# Reading the RsfS tryptophan face: G24, M25, I32 and their neighbours in a two-helix grip

The residue to look at first is a tryptophan on a strand of the target, a big flat greasy side chain with an aspartate close by on a neighbouring loop. The target is the ribosomal silencing factor RsfS from Lentisphaerota, a member of a family that binds the large ribosomal subunit and keeps the two subunits from joining. The binder is a 69-residue minibinder. Structures and outcomes here are all model predictions, and no experiment has checked them.

Target sequence: MKADVPGKAEELAFICAKTADDHKADNVITLKVSGLSVITDYFVLCTGNSIPHLSAISDSVIREVRAKMNVRPRVVDGTAASLWTVVDFGSVIVHVLSPAMREQYQLESLWGDAPKIETLKLLAKKSL

Starting binder: MDEEAERKFELAMRLYRFVFGEKGMPRSRRYIARLLYPIIRSALGRIESPEARRAARRAIRELERYLRR

Here is the predicted structure of the unmutated complex.
């Protein structure tokens, strides 16, 4: 896996975030974290509202990344039933959480120093 | 800010206990350790409770085992 190839990691993060948004995930954010002593370049956080919805989001992200970039996750941890799934592609790690888990752990607060990627702003601009 | 830093420390310890707990997320421990270690380590000097400080030091020792990989 070439996790440090410029553009590839950002493209992967975009596909993850877009796929989650297409499947109606709430509060989709992308954080660039490569400068924070973590083993990844990007985090994508998103929220699903039921166990089937959480499962649909994570499964669709895995399917779309495989279809578009021929990349499989290195690790899938947690489950929709546990209300928190981690999909680790190496350069991008996706967190799919219920609203309760999102509020209880407030993951985005832990990376509060990380720059937020304007990927969602770019999507909004394209909608206009 | 001191309040924001204290909240961040408390969230980090909560996440640590979940991920490193008996059935947490064992496959995610390495990358979570990389996330949590600097947060917990930097907070040590500001922890007023001796019990919380002891818990933080114990967490740091466990997290360090994952950072060496």
């Amino acid at each position: 896996m070439k996790a440090d190839v410029p553009g590839k990691a950002e493209e992967l993060a975009f596909i993850c975030a877009k796929t989650a948004d297409d499947h109606k995930a709430d509060n989709v954010i992308t954080l660039k974290v490569s400068g924070l002593s973590v083993i990844t370049d990007y985090f994508v956080l998103c929220t699903g509202n039921s166990i089937p919805h959480l499962s649909a989001i994570s499964d669709s992200v895995i399917r779309e990344v495989r279809a578009k970039m021929n990349v499989r996750p290195r690790v899938v941890d947690g489950t929709a039933a546990s209300l928190w799934t981690v999909v680790d592609f190496g350069s991008v790690i996706v967190h799919v959480l219920s609203p309760a888990m999102r509020e209880q752990y407030q993951l985005e607060s832990l990376w509060g120093d990380a720059p937020k990627i304007e990927t969602l702003k770019l999507l909004a601009k394209k909608s206009l | 800010m001191d309040e924001e830093a204290e909240r961040k420390f408390e969230l980090a310890m909560r996440l640590y206990r979940f991920v490193f707990g008996e059935k947490g997320m064992p496959r995610s421990r390495r990358y979570i350790a990389r996330l949590l270690y600097p947060i917990i380590r930097s907070a040590l000097g500001r922890i007023e409770s001796p019990e919380a400080r002891r818990a933080a030091r114990r967490a740091i020792r466990e997290l360090e085992r994952y950072l060496r990989r």

That tryptophan is target W84, and the aspartate is target D77. In the starting model, binder helix 1 lays L15 and F18 against W84, and the loop after it adds M25. Loop residues R27 and S28 sit at D77. Helix 2 then places Y31 among target I39, F43, V86, I93 and H95, while L35 meets target W111. Both chains have an I39, so I say whose it is each time.

Each trial starts from the incumbent, meaning the best design so far, and a swap is kept only if the result is predicted to beat it.

## Trial 1: R34N

R34 is on helix 2 of the binder, where its long side chain lies along target V38 and I39. The swap puts in asparagine, which is shorter and uncharged.

Log for R34N: binder predicted about on par with the incumbent, so R34 stays.

N34 still reaches target I39 but lets go of V38, and M25 picks up a contact with target G78. My inference is that the arginine's extra length buys little against these two greasy residues.

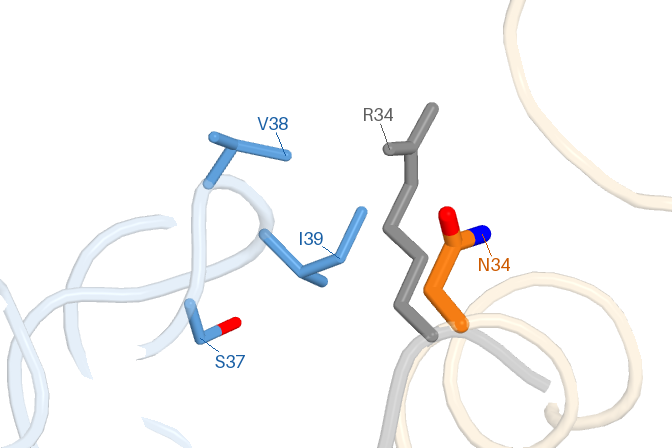
Close-up of R34N beside target S37, V38 and I39, with the old side chain in gray, the new one in orange and the target's residues in blue. In every panel, a dashed line is a polar contact in that particular model; the text follows the consensus of the predictions, so the two can differ.

## Trial 2: M25V and R27Y

Both swaps are in the loop between the helices. M25 touches target D77, W84 and V86. R27 lies against V75 and D77, and its backbone also hydrogen-bonds to D77. Valine is a shorter greasy residue, and tyrosine trades a positive charge for an aromatic ring.

Scored as a pair, M25V with R27Y; predicted verdict: detrimental. The incumbent stands.

The model doesn't place either new side chain reliably, so there are no new contacts to read. One plausible factor is the loss of a positive charge next to the acidic D77, but the pair can't show which swap does the harm.

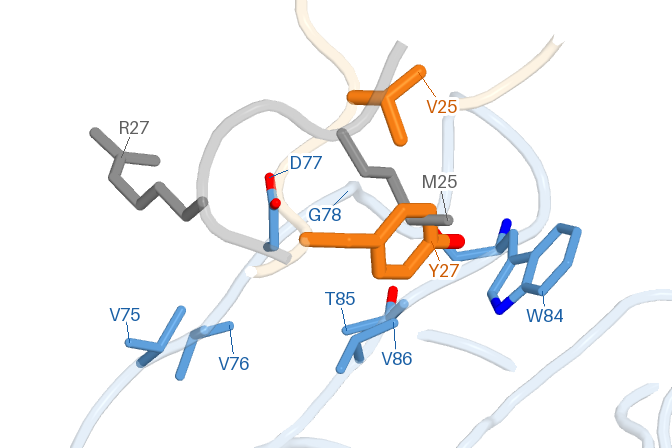
Close-up of R27Y and M25V, the variant laid onto the earlier design's pose, near target V75, V76, D77, G78, W84, T85 and V86.

## Trial 3: L35P

L35 is on helix 2 and rests against target W111, one greasy side chain on another. The swap brings in proline.

The short version for L35P: much worse binding predicted. L35 stays.

P35 has no dependable position in the model. Proline lacks the backbone NH that a helix uses for its internal hydrogen bonds, so the likely problem is damage to helix 2 itself, beyond the lost contact with W111.

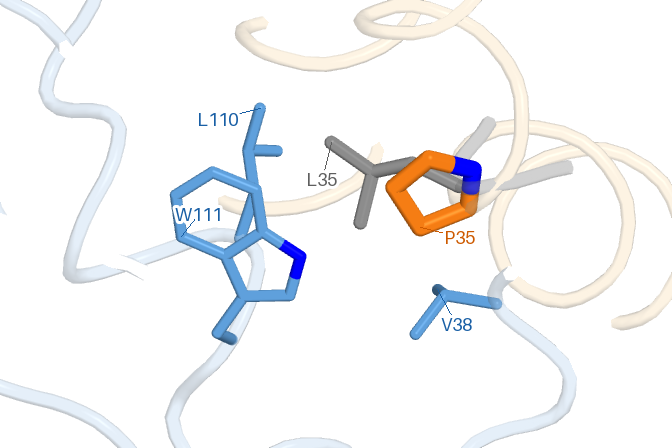
Close-up of L35P, the variant laid onto the earlier design's pose, near target V38, L110 and W111.

## Trial 4: K8R

K8 is near the start of helix 1, with its side chain along target L110. Arginine keeps the positive charge and changes the shape of the tip.

Log for K8R: binder predicted about on par with the incumbent. K8 is retained.

R8 now hydrogen-bonds through its side chain to the backbone of L110. Charge and reach are much the same in both residues, which probably explains why so little changes.

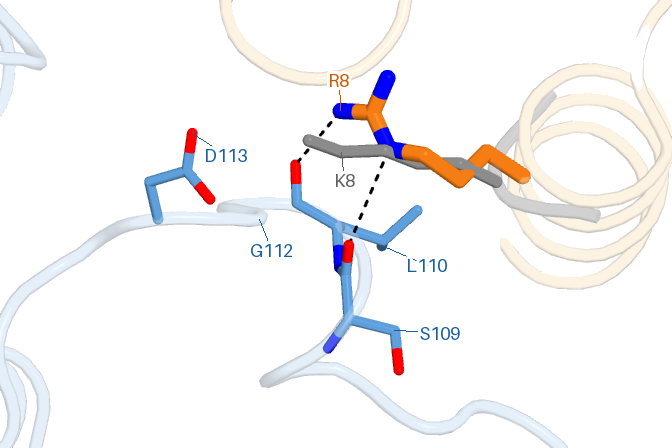
Close-up of K8R near target S109, L110, G112 and D113.

## Trial 5: I32D

I32 is on helix 2, right after Y31. In the incumbent it makes no steady contact with the target. The swap replaces a greasy side chain with a negatively charged one.

Scored I32D; predicted verdict: strongly detrimental. I32 stays.

D32 isn't placed with any confidence, and the old residue had no contact to lose, so the contact record can't explain the size of the drop. A fair guess is that a charge is costly in such greasy surroundings.

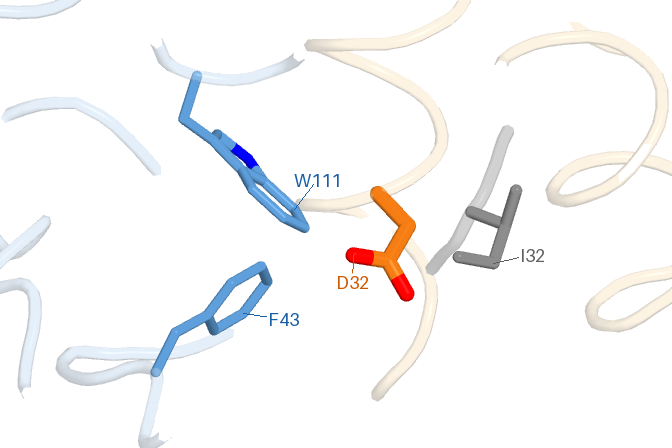
Close-up of I32D near target F43 and W111.

## Trial 6: R14M

R14 is on helix 1. It lies against target Q104 and Y105, and its side chain hydrogen-bonds to the backbone of Q104. Methionine is also long and flexible, but it has no charge.

The short version for R14M: probably no real change in binding, on the model's reckoning. R14 stays in the incumbent.

M14 keeps its contact with both Q104 and Y105 and loses the hydrogen bond. Elsewhere, R7 gains a hydrogen bond to target Q106, M25 reaches G78, and K8 comes away from L110. Methionine's length seems enough to preserve the packing here.

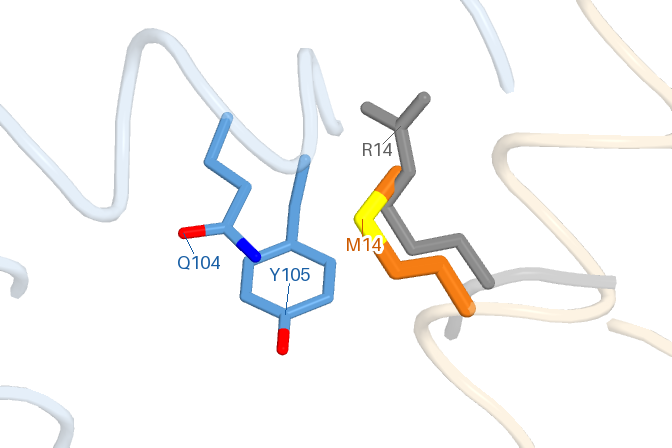
Close-up of R14M near target Q104 and Y105.

## Trial 7: M25F and I32F

Two phenylalanines go in together. M25, in the loop, touches target D77, W84 and V86. I32, on helix 2, still has no steady target contact.

Log for M25F with I32F: binder predicted much tighter than the incumbent. Both swaps are carried forward, and this is the new incumbent.

F25 keeps all of M25's contacts and adds G78. F32 now reaches target V86 and H95, where isoleucine reached nothing steadily. R27 also forms a salt bridge with D77. The likely reason is that two broad aromatic rings cover more of the greasy surface around W84 and V86. This trial doesn't divide the credit between them.

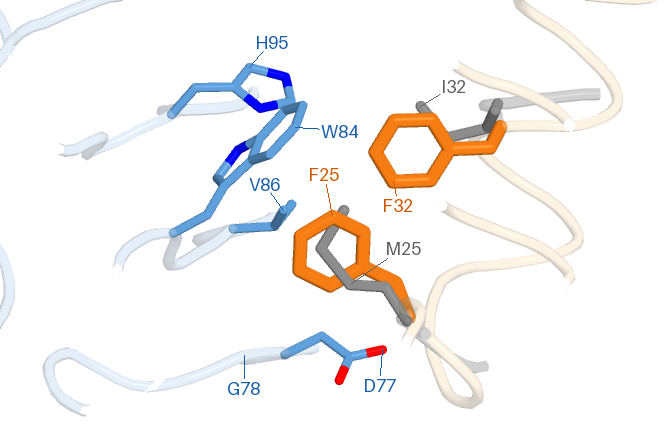
Close-up of M25F and I32F near target D77, G78, W84, V86 and H95.

## Trial 8: R14E and F25G

R14 has the contacts described in trial 6. F25 now covers target D77, G78, W84 and V86. One swap reverses a charge on helix 1, and the other removes a whole side chain from the loop.

Scored R14E with F25G; predicted verdict: heavily detrimental. Neither is kept.

E14 touches only Y105, and G25 has no steady contact at all. R27 loses both its salt bridge with D77 and its hydrogen bond to the backbone of V76, and S28 loses a hydrogen bond to D77. F18 gains M101 and Y31 gains V86, which evidently doesn't compensate. Glycine has no side chain to cover W84, a likely contributor, though the charge reversal is mixed in.

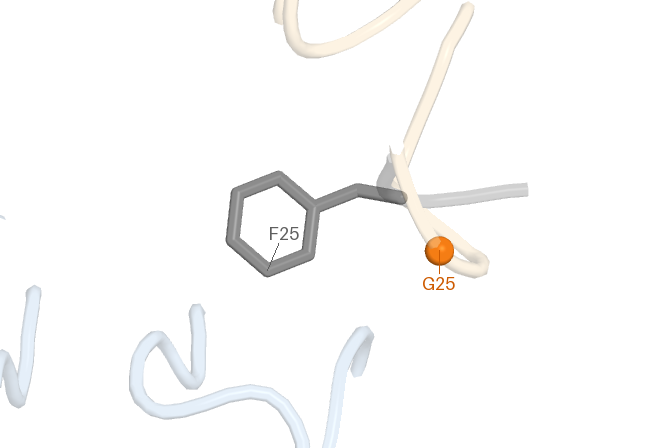
Close-up of F25G, with the old binder laid onto the new pose and no target residue close enough to be drawn.

## Trial 9: F18L and F32Y

F18 is on helix 1, against target W84 and Y105. F32 is on helix 2, against V86 and H95. Leucine is greasy but has no ring, while tyrosine keeps the ring and adds a hydroxyl.

The short version for F18L with F32Y: far worse binding predicted. Both phenylalanines stay.

Neither new side chain gets a trustworthy position, so the contacts don't explain the result. Losing an aromatic ring beside W84 may matter, but the hydroxyl at 32 could be just as much to blame.

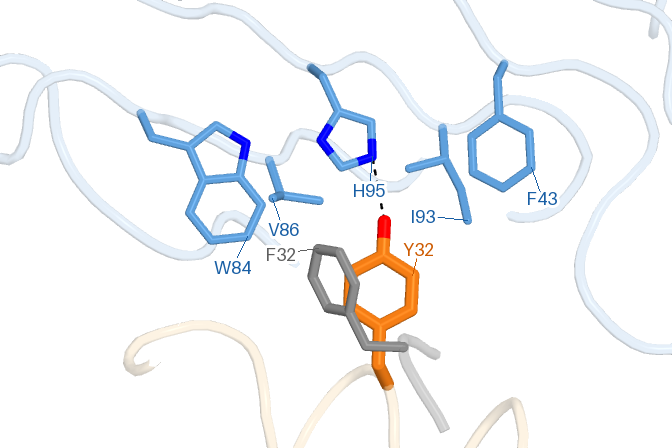
Close-up of F32Y near target F43, W84, V86, I93 and H95.

## Trial 10: L36Y

L36 is on helix 2 and only grazes target L110. The swap adds a ring and a hydroxyl.

Log for L36Y: binder predicted far looser than the incumbent. L36 stays.

Y36 grazes L110 just as its predecessor did. F18 gains M101 and L35 gains target F43, while Y31 loses H95. These small shifts don't account for such a large drop. Perhaps the bulkier, more polar side chain sits badly within the binder itself.

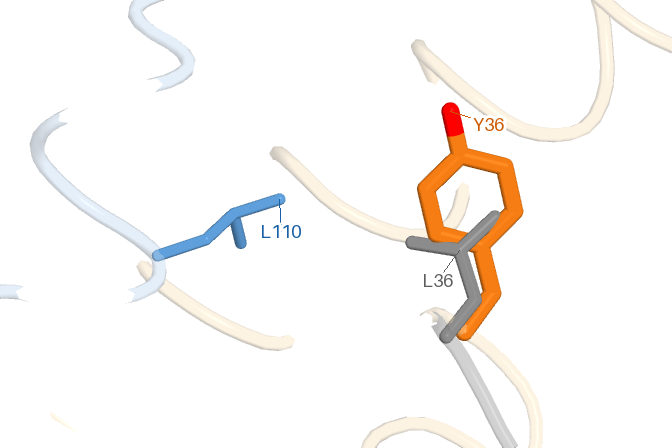
Close-up of L36Y near target L110.

## Trial 11: F25G

This is the loop swap from trial 8 on its own, with R14 left alone. F25 covers target D77, G78, W84 and V86.

Scored F25G; predicted verdict: severely detrimental. F25 stays.

G25 isn't placed reliably. With no second swap to share the blame, the drop belongs to position 25. The simplest reading is that the binder needs a real side chain here to cover W84 and its neighbours.

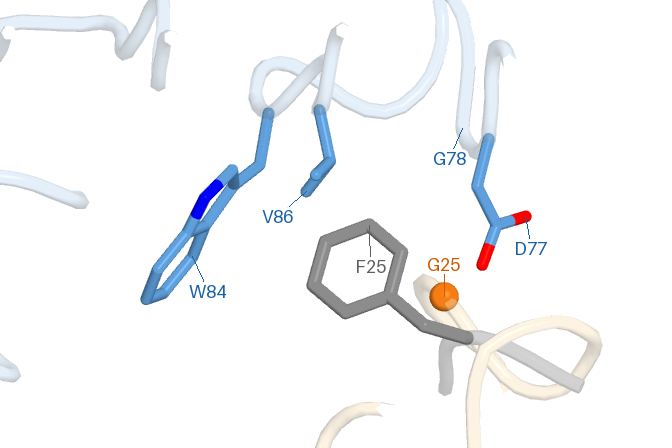
Close-up of F25G near target D77, G78, W84 and V86.

## Trial 12: A12L and L36F

A12 on helix 1 and L36 on helix 2 both just brush target L110. Both swaps add greasy bulk.

The short version for A12L with L36F: worse binding predicted. Neither is adopted.

L12 now presses properly against L110, while F36 still only brushes it. In exchange, the binder's own I39 loses its contact with L110, and R27 loses its salt bridge with D77. The added bulk probably displaces contacts that were already there. The pair doesn't show which swap is responsible.

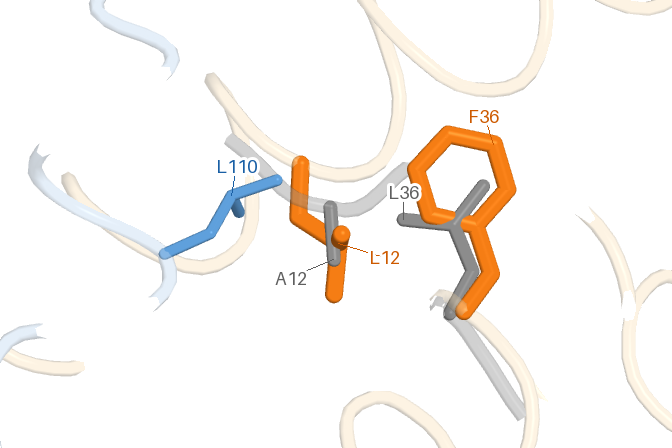
Close-up of A12L and L36F near target L110.

## Trial 13: F18W and F32L

F18 touches target W84 and Y105, and F32 touches V86 and H95. One swap enlarges an aromatic residue, and the other replaces a ring with a smaller greasy side chain.

Log for F18W with F32L: binder predicted far looser than the incumbent. Both phenylalanines stay.

W18 keeps W84 and Y105 and adds M101. L32 has no steady target contact, and R27 loses its salt bridge with D77. Leucine's smaller size may leave V86 and H95 uncovered, though the tryptophan can't be cleared of blame.

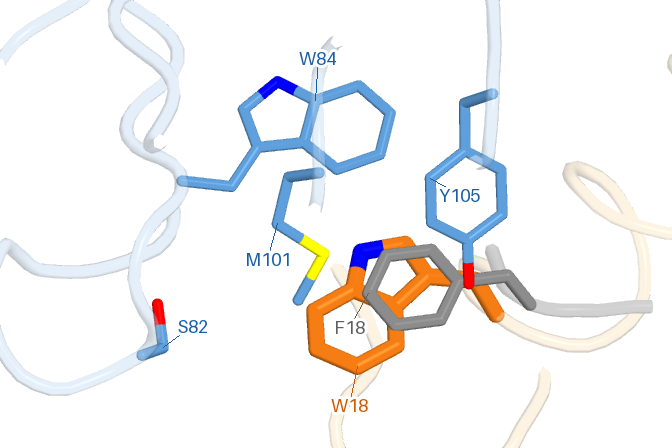
Close-up of F18W near target S82, W84, M101 and Y105.

## Trial 14: F25Y

F25 again, against target D77, G78, W84 and V86. Tyrosine is the same ring with a hydroxyl added.

Scored F25Y; predicted verdict: detrimental. F25 stays.

Y25 keeps all four contacts and adds hydrogen bonds to S82 and to the backbone of W84, while F32 gains W84. On contacts alone this looks like an improvement, so they don't explain the result. One possibility is that the hydroxyl gives up more in leaving water than its new bonds return.

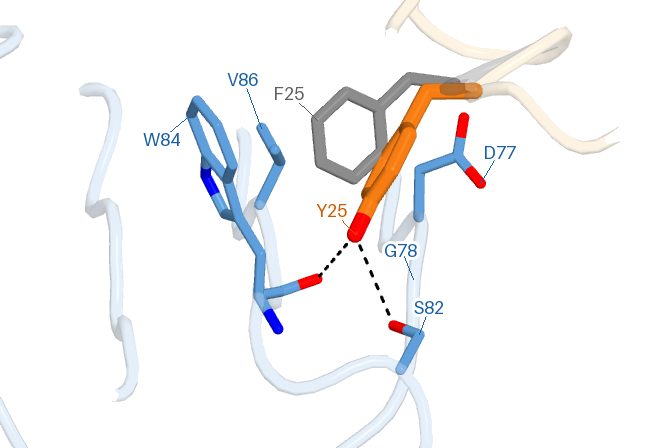
Close-up of F25Y near target D77, G78, S82, W84 and V86.

## Trial 15: F25H

Same position, same four target contacts. Histidine has a smaller and more polar ring.

The short version for F25H: worse binding predicted. F25 holds its place.

H25 stays on D77, W84 and V86, drops G78, and hydrogen-bonds to the backbone of W84. F18 gains M101 and F32 gains W84. As with tyrosine, a new hydrogen bond doesn't rescue the prediction, and the likely cost is putting a polar ring where a greasy one fits.

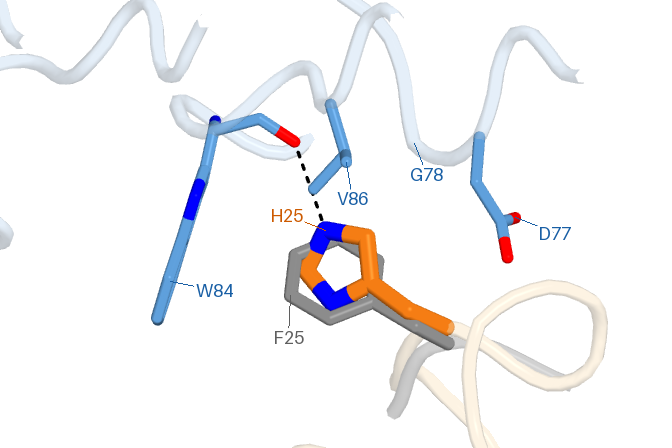
Close-up of F25H near target D77, G78, W84 and V86.

## Trial 16: K8Y and F32L

In this incumbent, K8 lies along target L110 and forms a salt bridge with D113. F32 touches V86 and H95. Tyrosine gives up the positive charge, and leucine gives up the ring.

Log for K8Y with F32L: binder predicted far looser than the incumbent. Both originals stay.

Y8 only skims S109 and L110, and L32 again has no steady contact. R27's salt bridge with D77 goes too. An uncharged residue can't replace the salt bridge to D113, but F32L is also in the mix, so the blame stays shared.

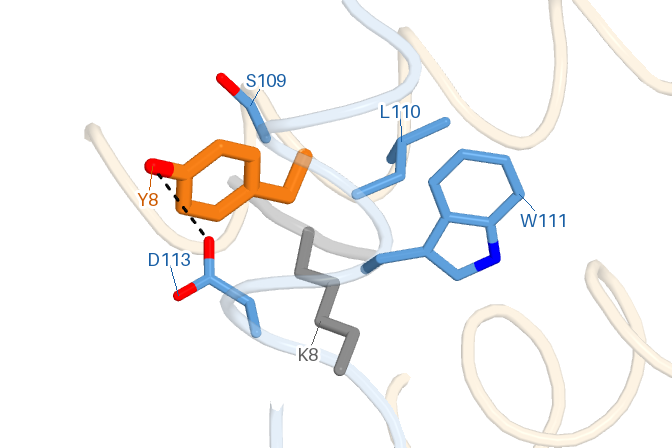
Close-up of K8Y near target S109, L110, W111 and D113.

## Trial 17: G24P

G24 is in the loop just before F25 and has no steady target contact. The swap replaces the most flexible residue with the most rigid.

Scored G24P; predicted verdict: beneficial. It is carried forward, and the design with G24P, M25F and I32F becomes the incumbent.

P24 makes only marginal contact with target D77 and G78, too little to explain the gain. A likelier reason is that proline stiffens the loop, so less freedom is lost on binding.

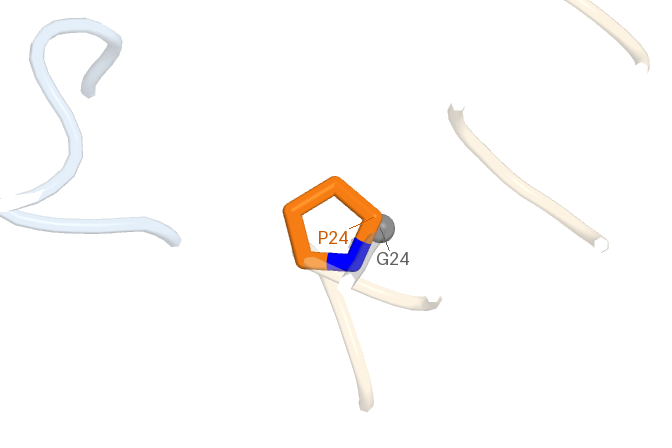
Close-up of G24P, with no target residue close enough to be drawn.

## The best design overall

The G24P design finishes as the overall best, predicted to bind far better than the start. It differs from the start by three swaps: G24P, M25F and I32F.

Final binder: MDEEAERKFELAMRLYRFVFGEKPFPRSRRYFARLLYPIIRSALGRIESPEARRAARRAIRELERYLRR

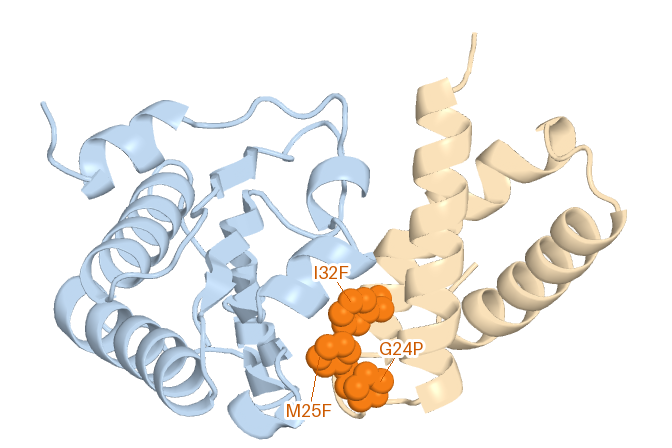
The whole final complex, with the target in pale blue, the binder in pale orange and the side chains that differ from the start as orange spheres.

## What this target wants from a binder

The predictions favor a greasy, aromatic centre with polar contacts around it. Position 25 is the clearest case. Phenylalanine covers target D77, G78, W84 and V86, and in that background glycine is far worse, while tyrosine and histidine are worse despite their extra hydrogen bonds. Contact count alone is a poor guide here.

Position 32 favors phenylalanine too, with less certainty. It arrives together with F25, and tyrosine and leucine are only tried there alongside other swaps. Aspartate fails on its own in the starting design, so a negative charge is best avoided. At 18, phenylalanine against W84 and Y105 remains the safe choice, since leucine and tryptophan fail only in pairs.

At D77, the modelled interface uses R27 and S28. Keeping the arginine is sensible, although its only replacement is tested together with M25V. Just before F25, proline is favored over glycine.

On helix 2, Y31 sits among target I39, F43, I93 and H95 and is never varied, so its importance is read from contacts alone. L35 meets W111, and proline there is to be avoided. L36 is best left as leucine: tyrosine is far worse, and phenylalanine is worse in company with A12L.

The edges are more forgiving. Position 8 accepts lysine or arginine, 14 accepts arginine or methionine, and 34 accepts arginine or asparagine, all with little predicted change. Those three results come from the starting design, before the phenylalanines go in, so they would be worth repeating in the final one.